Interviewer: A tyrosine flanked by aliphatic side chains stands out in an arginine-rich site on our target, a manganese transport regulator from Chloroflexota.

The target sequence: MLLKEVLLQSLEDKRVTLGKLGEQLGVSPPAVSRRVQRLVRRGYLERDGACGLRLTDAGLRIALYALRKQEIFEAYLVREFDYRWDEVRPAAAGALRMDDALIERMYAQIGRPLRCPHGLPIPARDGRFQLPQAVPLSEWPSDQPAVVSYVLSSNGEMLRYLAELELMPGVYLASVTRIPFGDSIKVQIERDRSTREHVVGAALARIVFVEAAPVPKARPH

The starting minibinder, 90 residues long: MSAAMERLMRRIRNIAGDYVLTGDEDYERRLRRILEELDEDSARELRRRVREDIDDLERDGDEGIPPLLIFWRRLRRIINERLDEIRRRR

Predicted starting complex, target first:
Amino acid sequence: MLLKEVLLQSLEDKRVTLGKLGEQLGVSPPAVSRRVQRLVRRGYLERDGACGLRLTDAGLRIALYALRKQEIFEAYLVREFDYRWDEVRPAAAGALRMDDALIERMYAQIGRPLRCPHGLPIPARDGRFQLPQAVPLSEWPSDQPAVVSYVLSSNGEMLRYLAELELMPGVYLASVTRIPFGDSIKVQIERDRSTREHVVGAALARIVFVEAAPVPKARPH
Amino acid sequence: MSAAMERLMRRIRNIAGDYVLTGDEDYERRLRRILEELDEDSARELRRRVREDIDDLERDGDEGIPPLLIFWRRLRRIINERLDEIRRRR
């Protein structure tokens, strides 16, 4: 769905263009151009400068509806059928054709999680949709600990590799250090009484978003 | 298209988005109130625009999600009912 893809690409802090939409949707440039033209005429998209696109208020509501159904079905498949987060997007391709009542029953059955398997918020039924305050791992400015918030994935191979590096939503990063003479980042992960180190290349570090880790309140004794 | 018709279409599209997102069936009352404010020529123009939107949504399968098509088809029915009502009073 094109409106949903415009929403998702708008989260990347870059202009949404016909070229990027066509690449992600696997659609030829003429075909994506015709779809966009119809959506602009119908008032669900508007042009933003020479090459940019933006959702209208009505387009945003339709995109949020679509994103909610997709994310719920992905979360359901991961939790109930053991799908990996790297393979679930193609498996959930039919979500928009599913009955709304069925999707909402699936959501209830898995406990109404607030985030999808990739860490993005699941839009509320009233349209509330707010990203956590997170920055790309590539821009993390200190040696302070961090937690993985969400991943803006564009392909399953990157997601699979991130899982091998244990860079999935909720993972605590004890330290983040820039490696000299390159754009690579070294992370220390503390989990299950062990510490592991991984080197993360620039491409992956730009799509992994992190937040400051909460500092536990220690009780003095 | 006049500025007034553009504002009307934007208003209706926002009602459509609210219905799609929430499923609240109260939108039909709001649409009927809007139609009571239109003269016959404006109602015929609105009907033409609505028919074009339905045709586009039916052509674009993936973007023609069921609640959106339901909304626009119901609006077309209400417009036809209003135009019939106007014609009977002549």

How do they meet?

Designer: The binder's first and fourth helices and a loop gather around that tyrosine, the target's Tyr65, while its third helix faces the target's Arg38, Arg41 and Arg42. Every structure and outcome here is computed, with nothing measured experimentally. Changes are always in the binder, and each round is compared with the template, the best design so far.

Interviewer: The first round combines R13F, N14W and L21A. Arg13 hydrogen-bonds to the target's Arg42 backbone, Asn14 grazes its Asp57, Ala58 and Arg61, and Leu21 lies against its Arg61, Leu64, Tyr65 and Gly127. What happens?

Designer: Predicted affinity falls sharply, and the binder cannot be placed reliably. Added bulk or the lost leucine packing could be responsible.

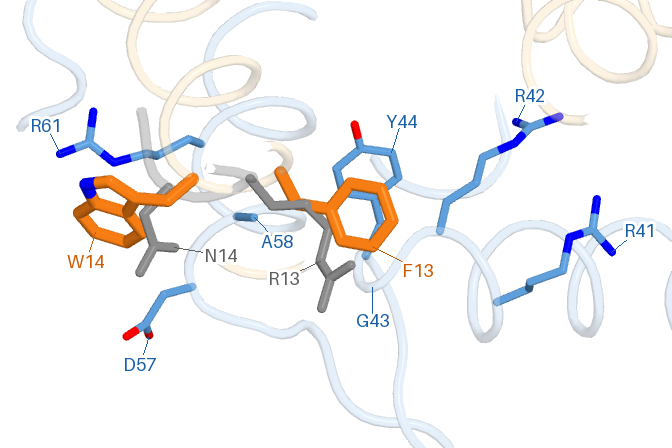
R13F and N14W near the target's Arg42, Tyr44 and Arg61, with old side chains gray, new ones orange and target residues blue. The close-ups each come from a single predicted structure, whose polar contacts are dashed; the description keeps to bonds found in a majority of the models.

Interviewer: And R13A alone? Besides that hydrogen bond, Arg13 rests on the target's Arg42, Gly43 and Tyr44.

Designer: The modelled interaction is essentially unchanged. Alanine still reaches Gly43 and Tyr44, so the hydrogen bond seems dispensable.

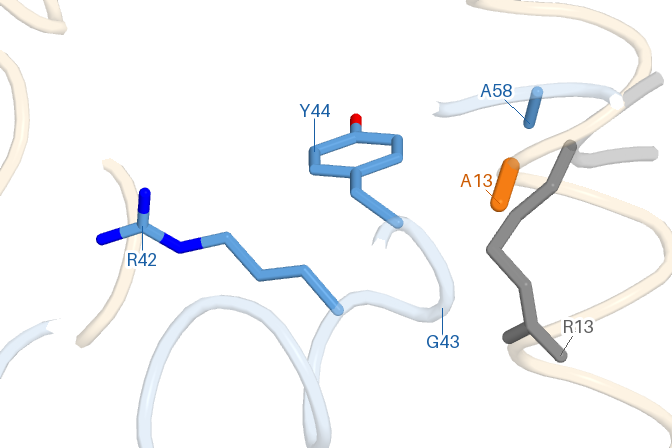
R13A beside the target's Arg42, Gly43 and Tyr44.

Interviewer: What about G61P, at a loop glycine with no lasting target contact?

Designer: The modelled interaction gets stronger, and this becomes the template. Proline makes no lasting contact either, so contacts don't explain the gain. It may stiffen the loop.

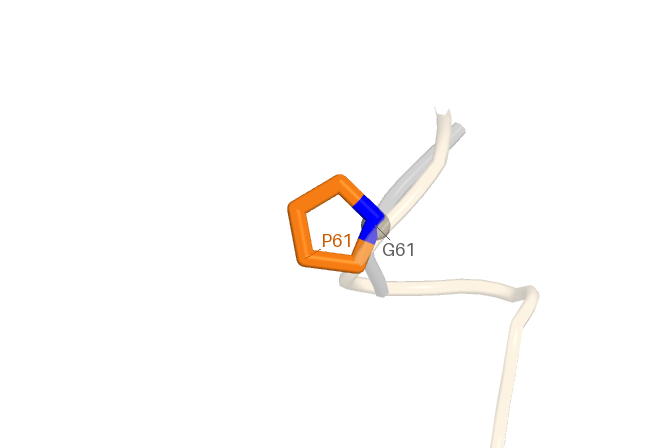
G61P, with no target residue close enough to draw.

Interviewer: Now R13A returns with R49E. Arg13 touches the target's Arg42 and Gly43, while Arg49 has no steady partner.

Designer: Predicted affinity rises, and both changes are kept. Ala13 sits on the target's Gly43 and Tyr44, and Glu49 forms salt bridges with its Arg41 and Arg42. Since R13A alone was neutral earlier, removing the positive charge at 49, near those arginines, probably helps.

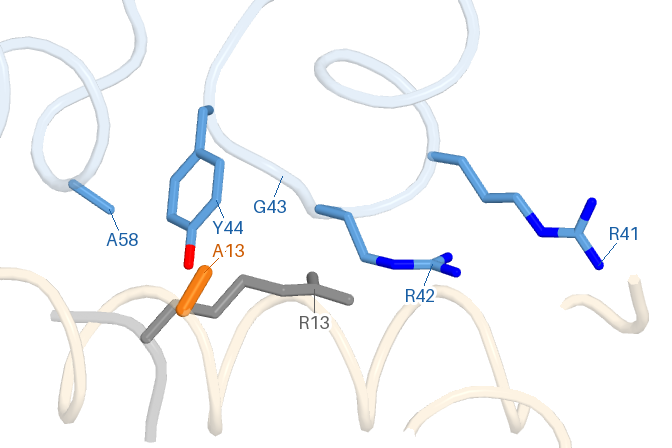
R13A near the target's Arg42, Gly43 and Tyr44.

Interviewer: Ile65 packs against the target's Met1, Tyr65 and Leu96. What does I65P do?

Designer: Predicted affinity holds level, so the template stays. Proline trades the target's Met1 for its Ile62, apparently an even exchange of nonpolar contacts.

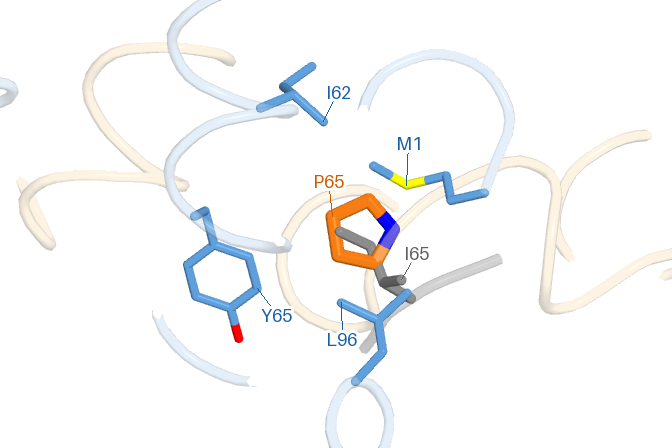
I65P among the target's Met1, Ile62, Tyr65 and Leu96.

Interviewer: Take L21S, T22D and I65L. Leu21 covers the target's Arg61, Leu64 and Tyr65, Thr22 brushes its Arg125, and Ile65 packs as before.

Designer: The set is computed to be unfavorable. Leu65 keeps the isoleucine's partners and Asp22 pairs with the target's Arg61, but Ser21 makes only glancing contact. I suspect the salt bridge cannot replace the lost hydrophobic packing.

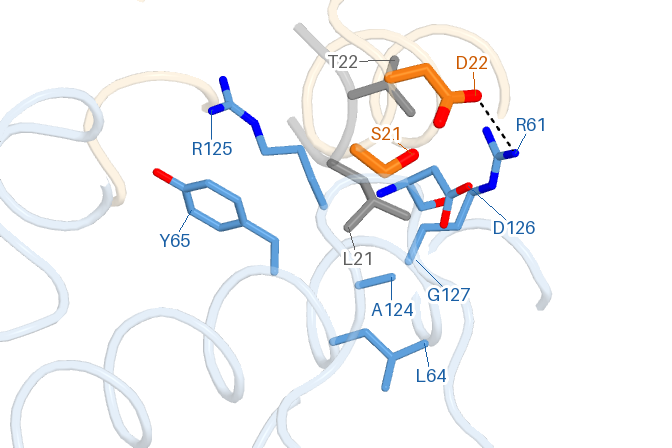
L21S and T22D near the target's Arg61, Leu64, Tyr65 and Arg125.

Interviewer: How about D18L, E49K and D53E? All three original residues form salt bridges: Asp18 with the target's Arg61, Glu49 with its Arg41 and Arg42, and Asp53 with its Arg42.

Designer: The modelled interaction gets weaker. Glu53 preserves its bridge, but Leu18 hardly reaches Arg61 and Lys49 finds no partner. Losing two acids and adding a positive charge likely suits this basic surface poorly.

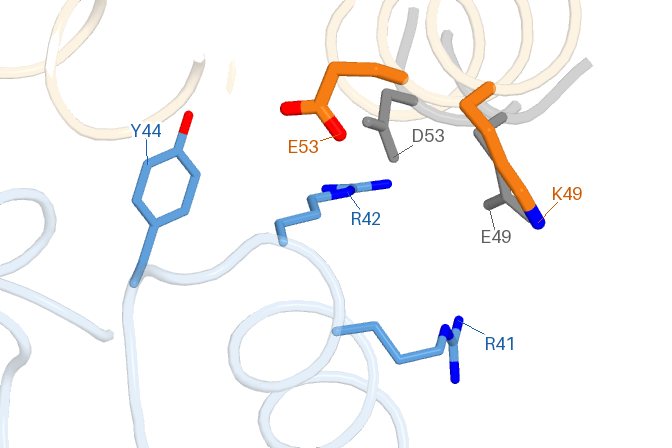
D53E and E49K facing the target's Arg41, Arg42 and Tyr44.

Interviewer: Next come D56W, D60E and E63V. Asp56 leans on the target's Arg38, Asp60 pairs with its Arg35, and Glu63 touches its Met1 and hydrogen-bonds to its Leu2 backbone.

Designer: No real shift in affinity is predicted. Trp56 spreads over the target's Arg38 and Leu39, Glu60 retains the bridge, and Val63 makes little contact. The binder's Asp62 picks up a backbone bond to Leu2, perhaps compensating.

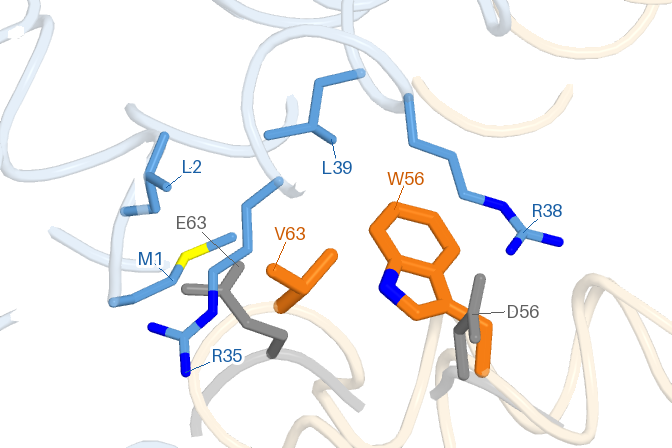
D56W and E63V near the target's Met1, Leu2, Arg38 and Leu39.

Interviewer: What of E49Q with E52N? Glu49 bridges the target's Arg41 and Arg42, and Glu52 just skims that Arg42.

Designer: The computed interaction stays much the same. Gln49 only grazes Arg41, and Asn52 has no steady contact. Position 49 apparently can do without its salt bridges.

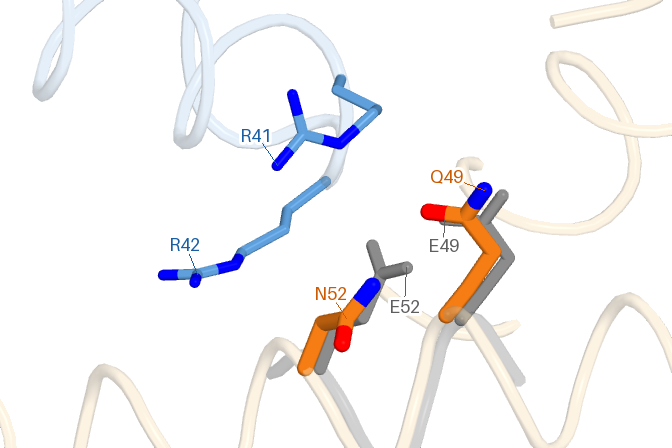
E49Q and E52N beside the target's Arg41 and Arg42.

Interviewer: Consider N14Q, E63G and I65V. Asn14 brushes the target's Ala58, Glu63 holds its Met1 and Leu2, and Ile65 touches its Met1, Tyr65 and Leu96.

Designer: Together they are expected to reduce affinity. Gln14 gains a hydrogen bond to the target's Asp57, but Gly63 loses its contacts and Val65 reaches only the target's Ile62 and Tyr65. A looser loop is plausible, though no change is isolated.

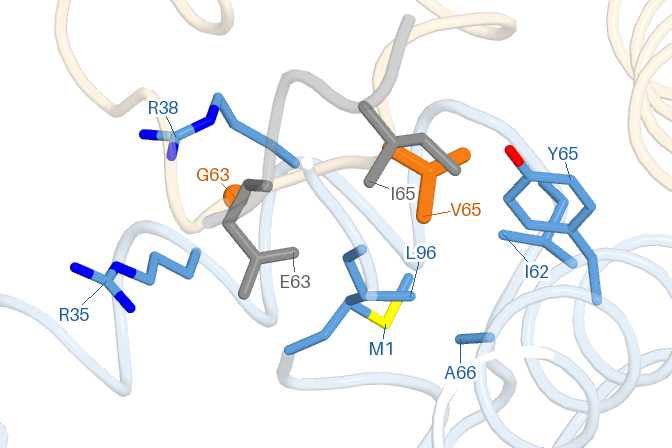
I65V and E63G near the target's Met1, Ile62, Tyr65 and Leu96.

Interviewer: And D53N with I65L? Asp53 bridges the target's Arg42, and Ile65 fills that same nonpolar patch.

Designer: Predicted affinity barely moves. Asn53 hydrogen-bonds to Arg42, and Leu65 keeps the isoleucine's partners. A neutral polar group seems sufficient at 53.

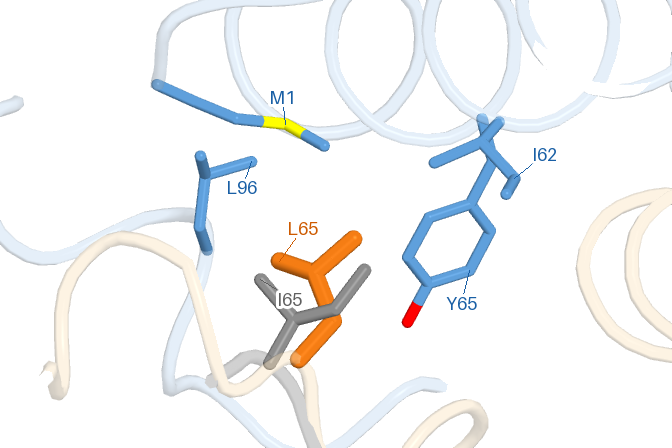
I65L among the target's Met1, Ile62, Tyr65 and Leu96.

Interviewer: Now L21F, D60E and P66L. Leu21 lies on the target's Arg61, Leu64 and Tyr65, Asp60 pairs with its Arg35, and Pro66 lightly touches its Leu96 and Arg97.

Designer: The modelled interaction gets far weaker. Phe21 extends to the target's Arg125, Asp126 and Gly127, Glu60 keeps its bridge, and Leu66 loses contact. The binder's Val20 also leaves the target's Ile62. The ring may displace the first helix, or losing proline may unsettle the start of the fourth.

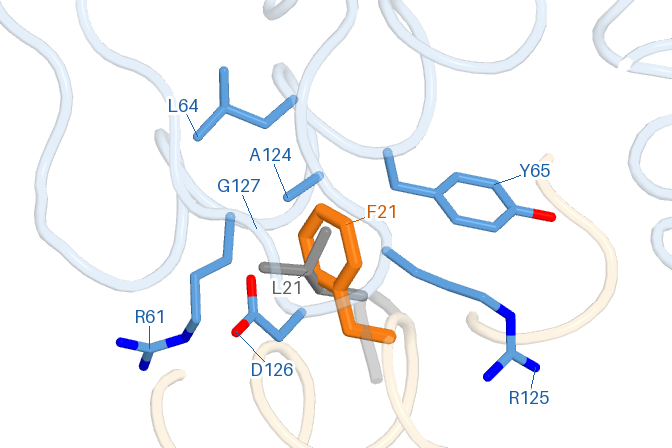
L21F between the target's Arg61, Tyr65 and Arg125.

Interviewer: What does D56L do, where aspartate rests on the target's Arg38?

Designer: It is computed to be neutral. Leucine rests there too, plausibly along the arginine's aliphatic stem.

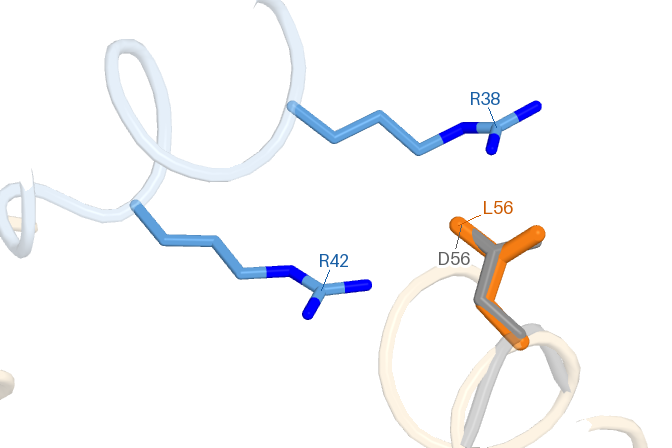
D56L beside the target's Arg38 and Arg42.

Interviewer: The binder's own Met1 touches the target's Arg41. What about M1I?

Designer: Expected affinity is about equal. Isoleucine makes the same contact, so either nonpolar side chain seems to serve.

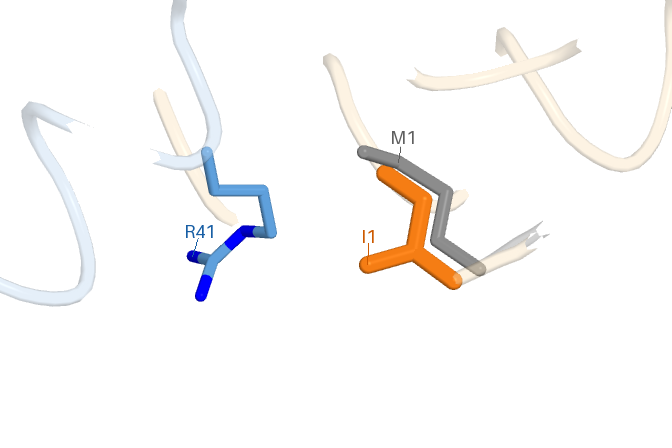
M1I next to the target's Arg41.

Interviewer: Then E49L and D56V, replacing the bridges to the target's Arg41 and Arg42 and the contact with its Arg38?

Designer: The modelled interaction is about as strong as the template's. Leu49 lies against Arg42 and Val56 against Arg38. The binder's Glu52 now pairs with Arg42, which may cover the loss.

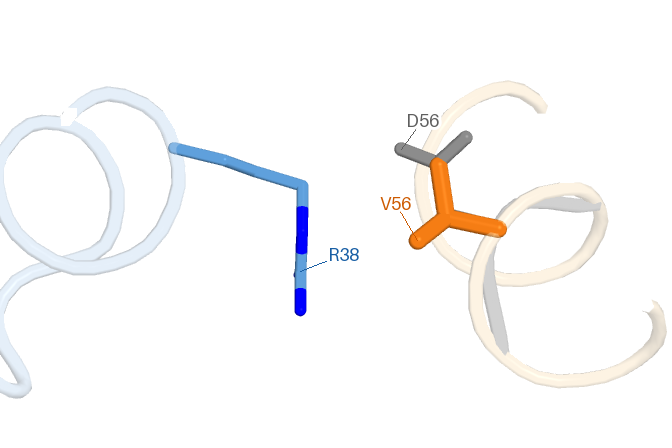
D56V next to the target's Arg38.

Interviewer: Glu63 touches the target's Met1 and bonds to its Leu2 backbone. How does E63P fare?

Designer: Predicted affinity falls. Proline scarcely reaches Met1, and although the binder's Asp62 takes over both contacts, its Ile65 leaves the target's Leu96. With valine tolerated in an earlier combination, proline's backbone restriction is the likelier problem.

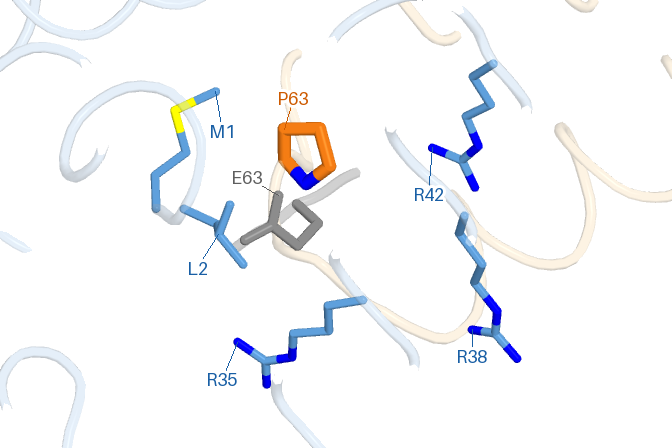
E63P near the target's Met1, Leu2 and Arg38.

Interviewer: Try A13R, G17A and D53I. Ala13 sits on the target's Gly43 and Tyr44, Gly17 skims its Ala58, Arg61 and Ile62, and Asp53 bridges its Arg42.

Designer: That is computed to be highly unfavorable. Arg13 regains its bond to the Arg42 backbone, Ala17 presses on the glycine's three neighbors, and Ile53 loses contact. Arg13 was tolerated earlier, so I suspect crowding at 17 or the missing polar partner for Arg42.

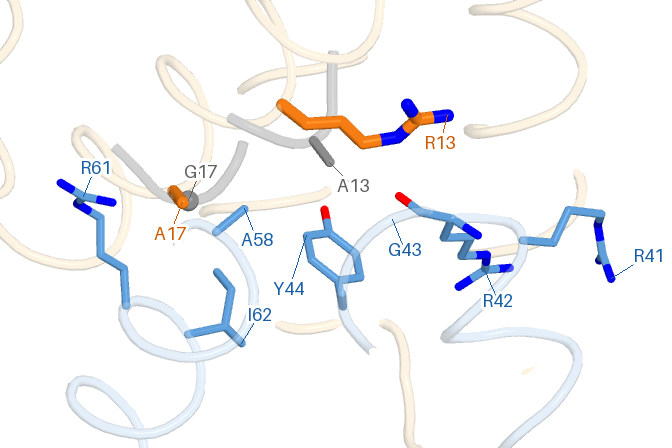
A13R and G17A near the target's Arg42, Ala58, Arg61 and Ile62.

Interviewer: What about D53S, I65P and W72Y? Asp53 bridges the target's Arg42, Ile65 touches its Met1, Tyr65 and Leu96, and Trp72 grazes its Arg42 and Tyr44.

Designer: They are expected to enhance affinity, and all three enter the template. Ser53 hydrogen-bonds to Arg42, Pro65 lies on the target's Ile62 and Tyr65, and Tyr72 both packs against and hydrogen-bonds to Tyr44. The binder's Glu63 switches to salt bridges with the target's Arg38 and Arg42. I65P alone was neutral, so the gain probably comes from the other changes or the combination.

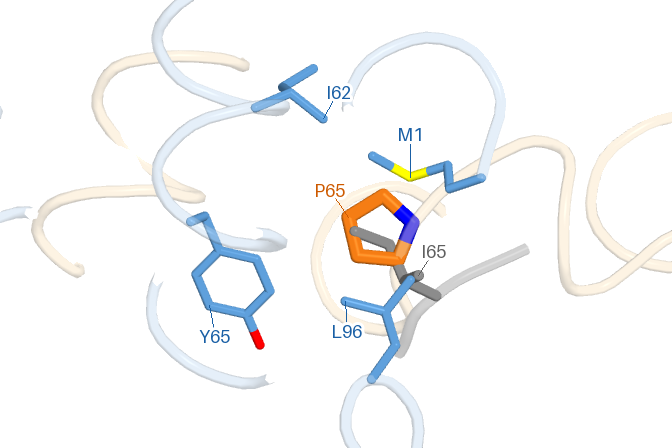
I65P near the target's Met1, Ile62, Tyr65 and Leu96.

Interviewer: Which design is best overall?

Designer: That one, carrying R13A, R49E, D53S, G61P, I65P and W72Y. Its predicted interaction is far stronger than the starting design's, with a confidently modelled interface.

Its sequence: MSAAMERLMRRIANIAGDYVLTGDEDYERRLRRILEELDEDSARELRREVRESIDDLERDPDEGPPPLLIFYRRLRRIINERLDEIRRRR

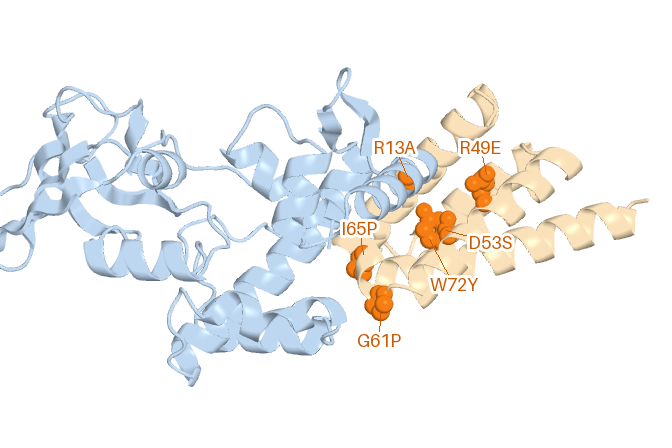
The final complex, with the target pale blue, the binder pale orange and side chains that differ from the start as orange spheres.

Interviewer: So what does this target want?

Designer: The predictions favor nonpolar cover for the target's Ile62, Leu64 and Tyr65, supplied by the binder's Val20, Leu21, Pro65, Pro67 and Leu68. Around it they favor acids at binder positions 18, 56, 60 and 63 facing the target's arginines, though 56 also accepts nonpolar residues. Position 49 can be acidic or neutral, 53 suits a polar side chain, and 61 suits proline. Ala13 and Tyr72 cover the target's Tyr44.

They disfavor positive charge at 49 and proline at 63. On evidence from combined changes only, they also discourage replacing Gly17, Leu21 or Pro66, or putting isoleucine at 53 or glycine at 63.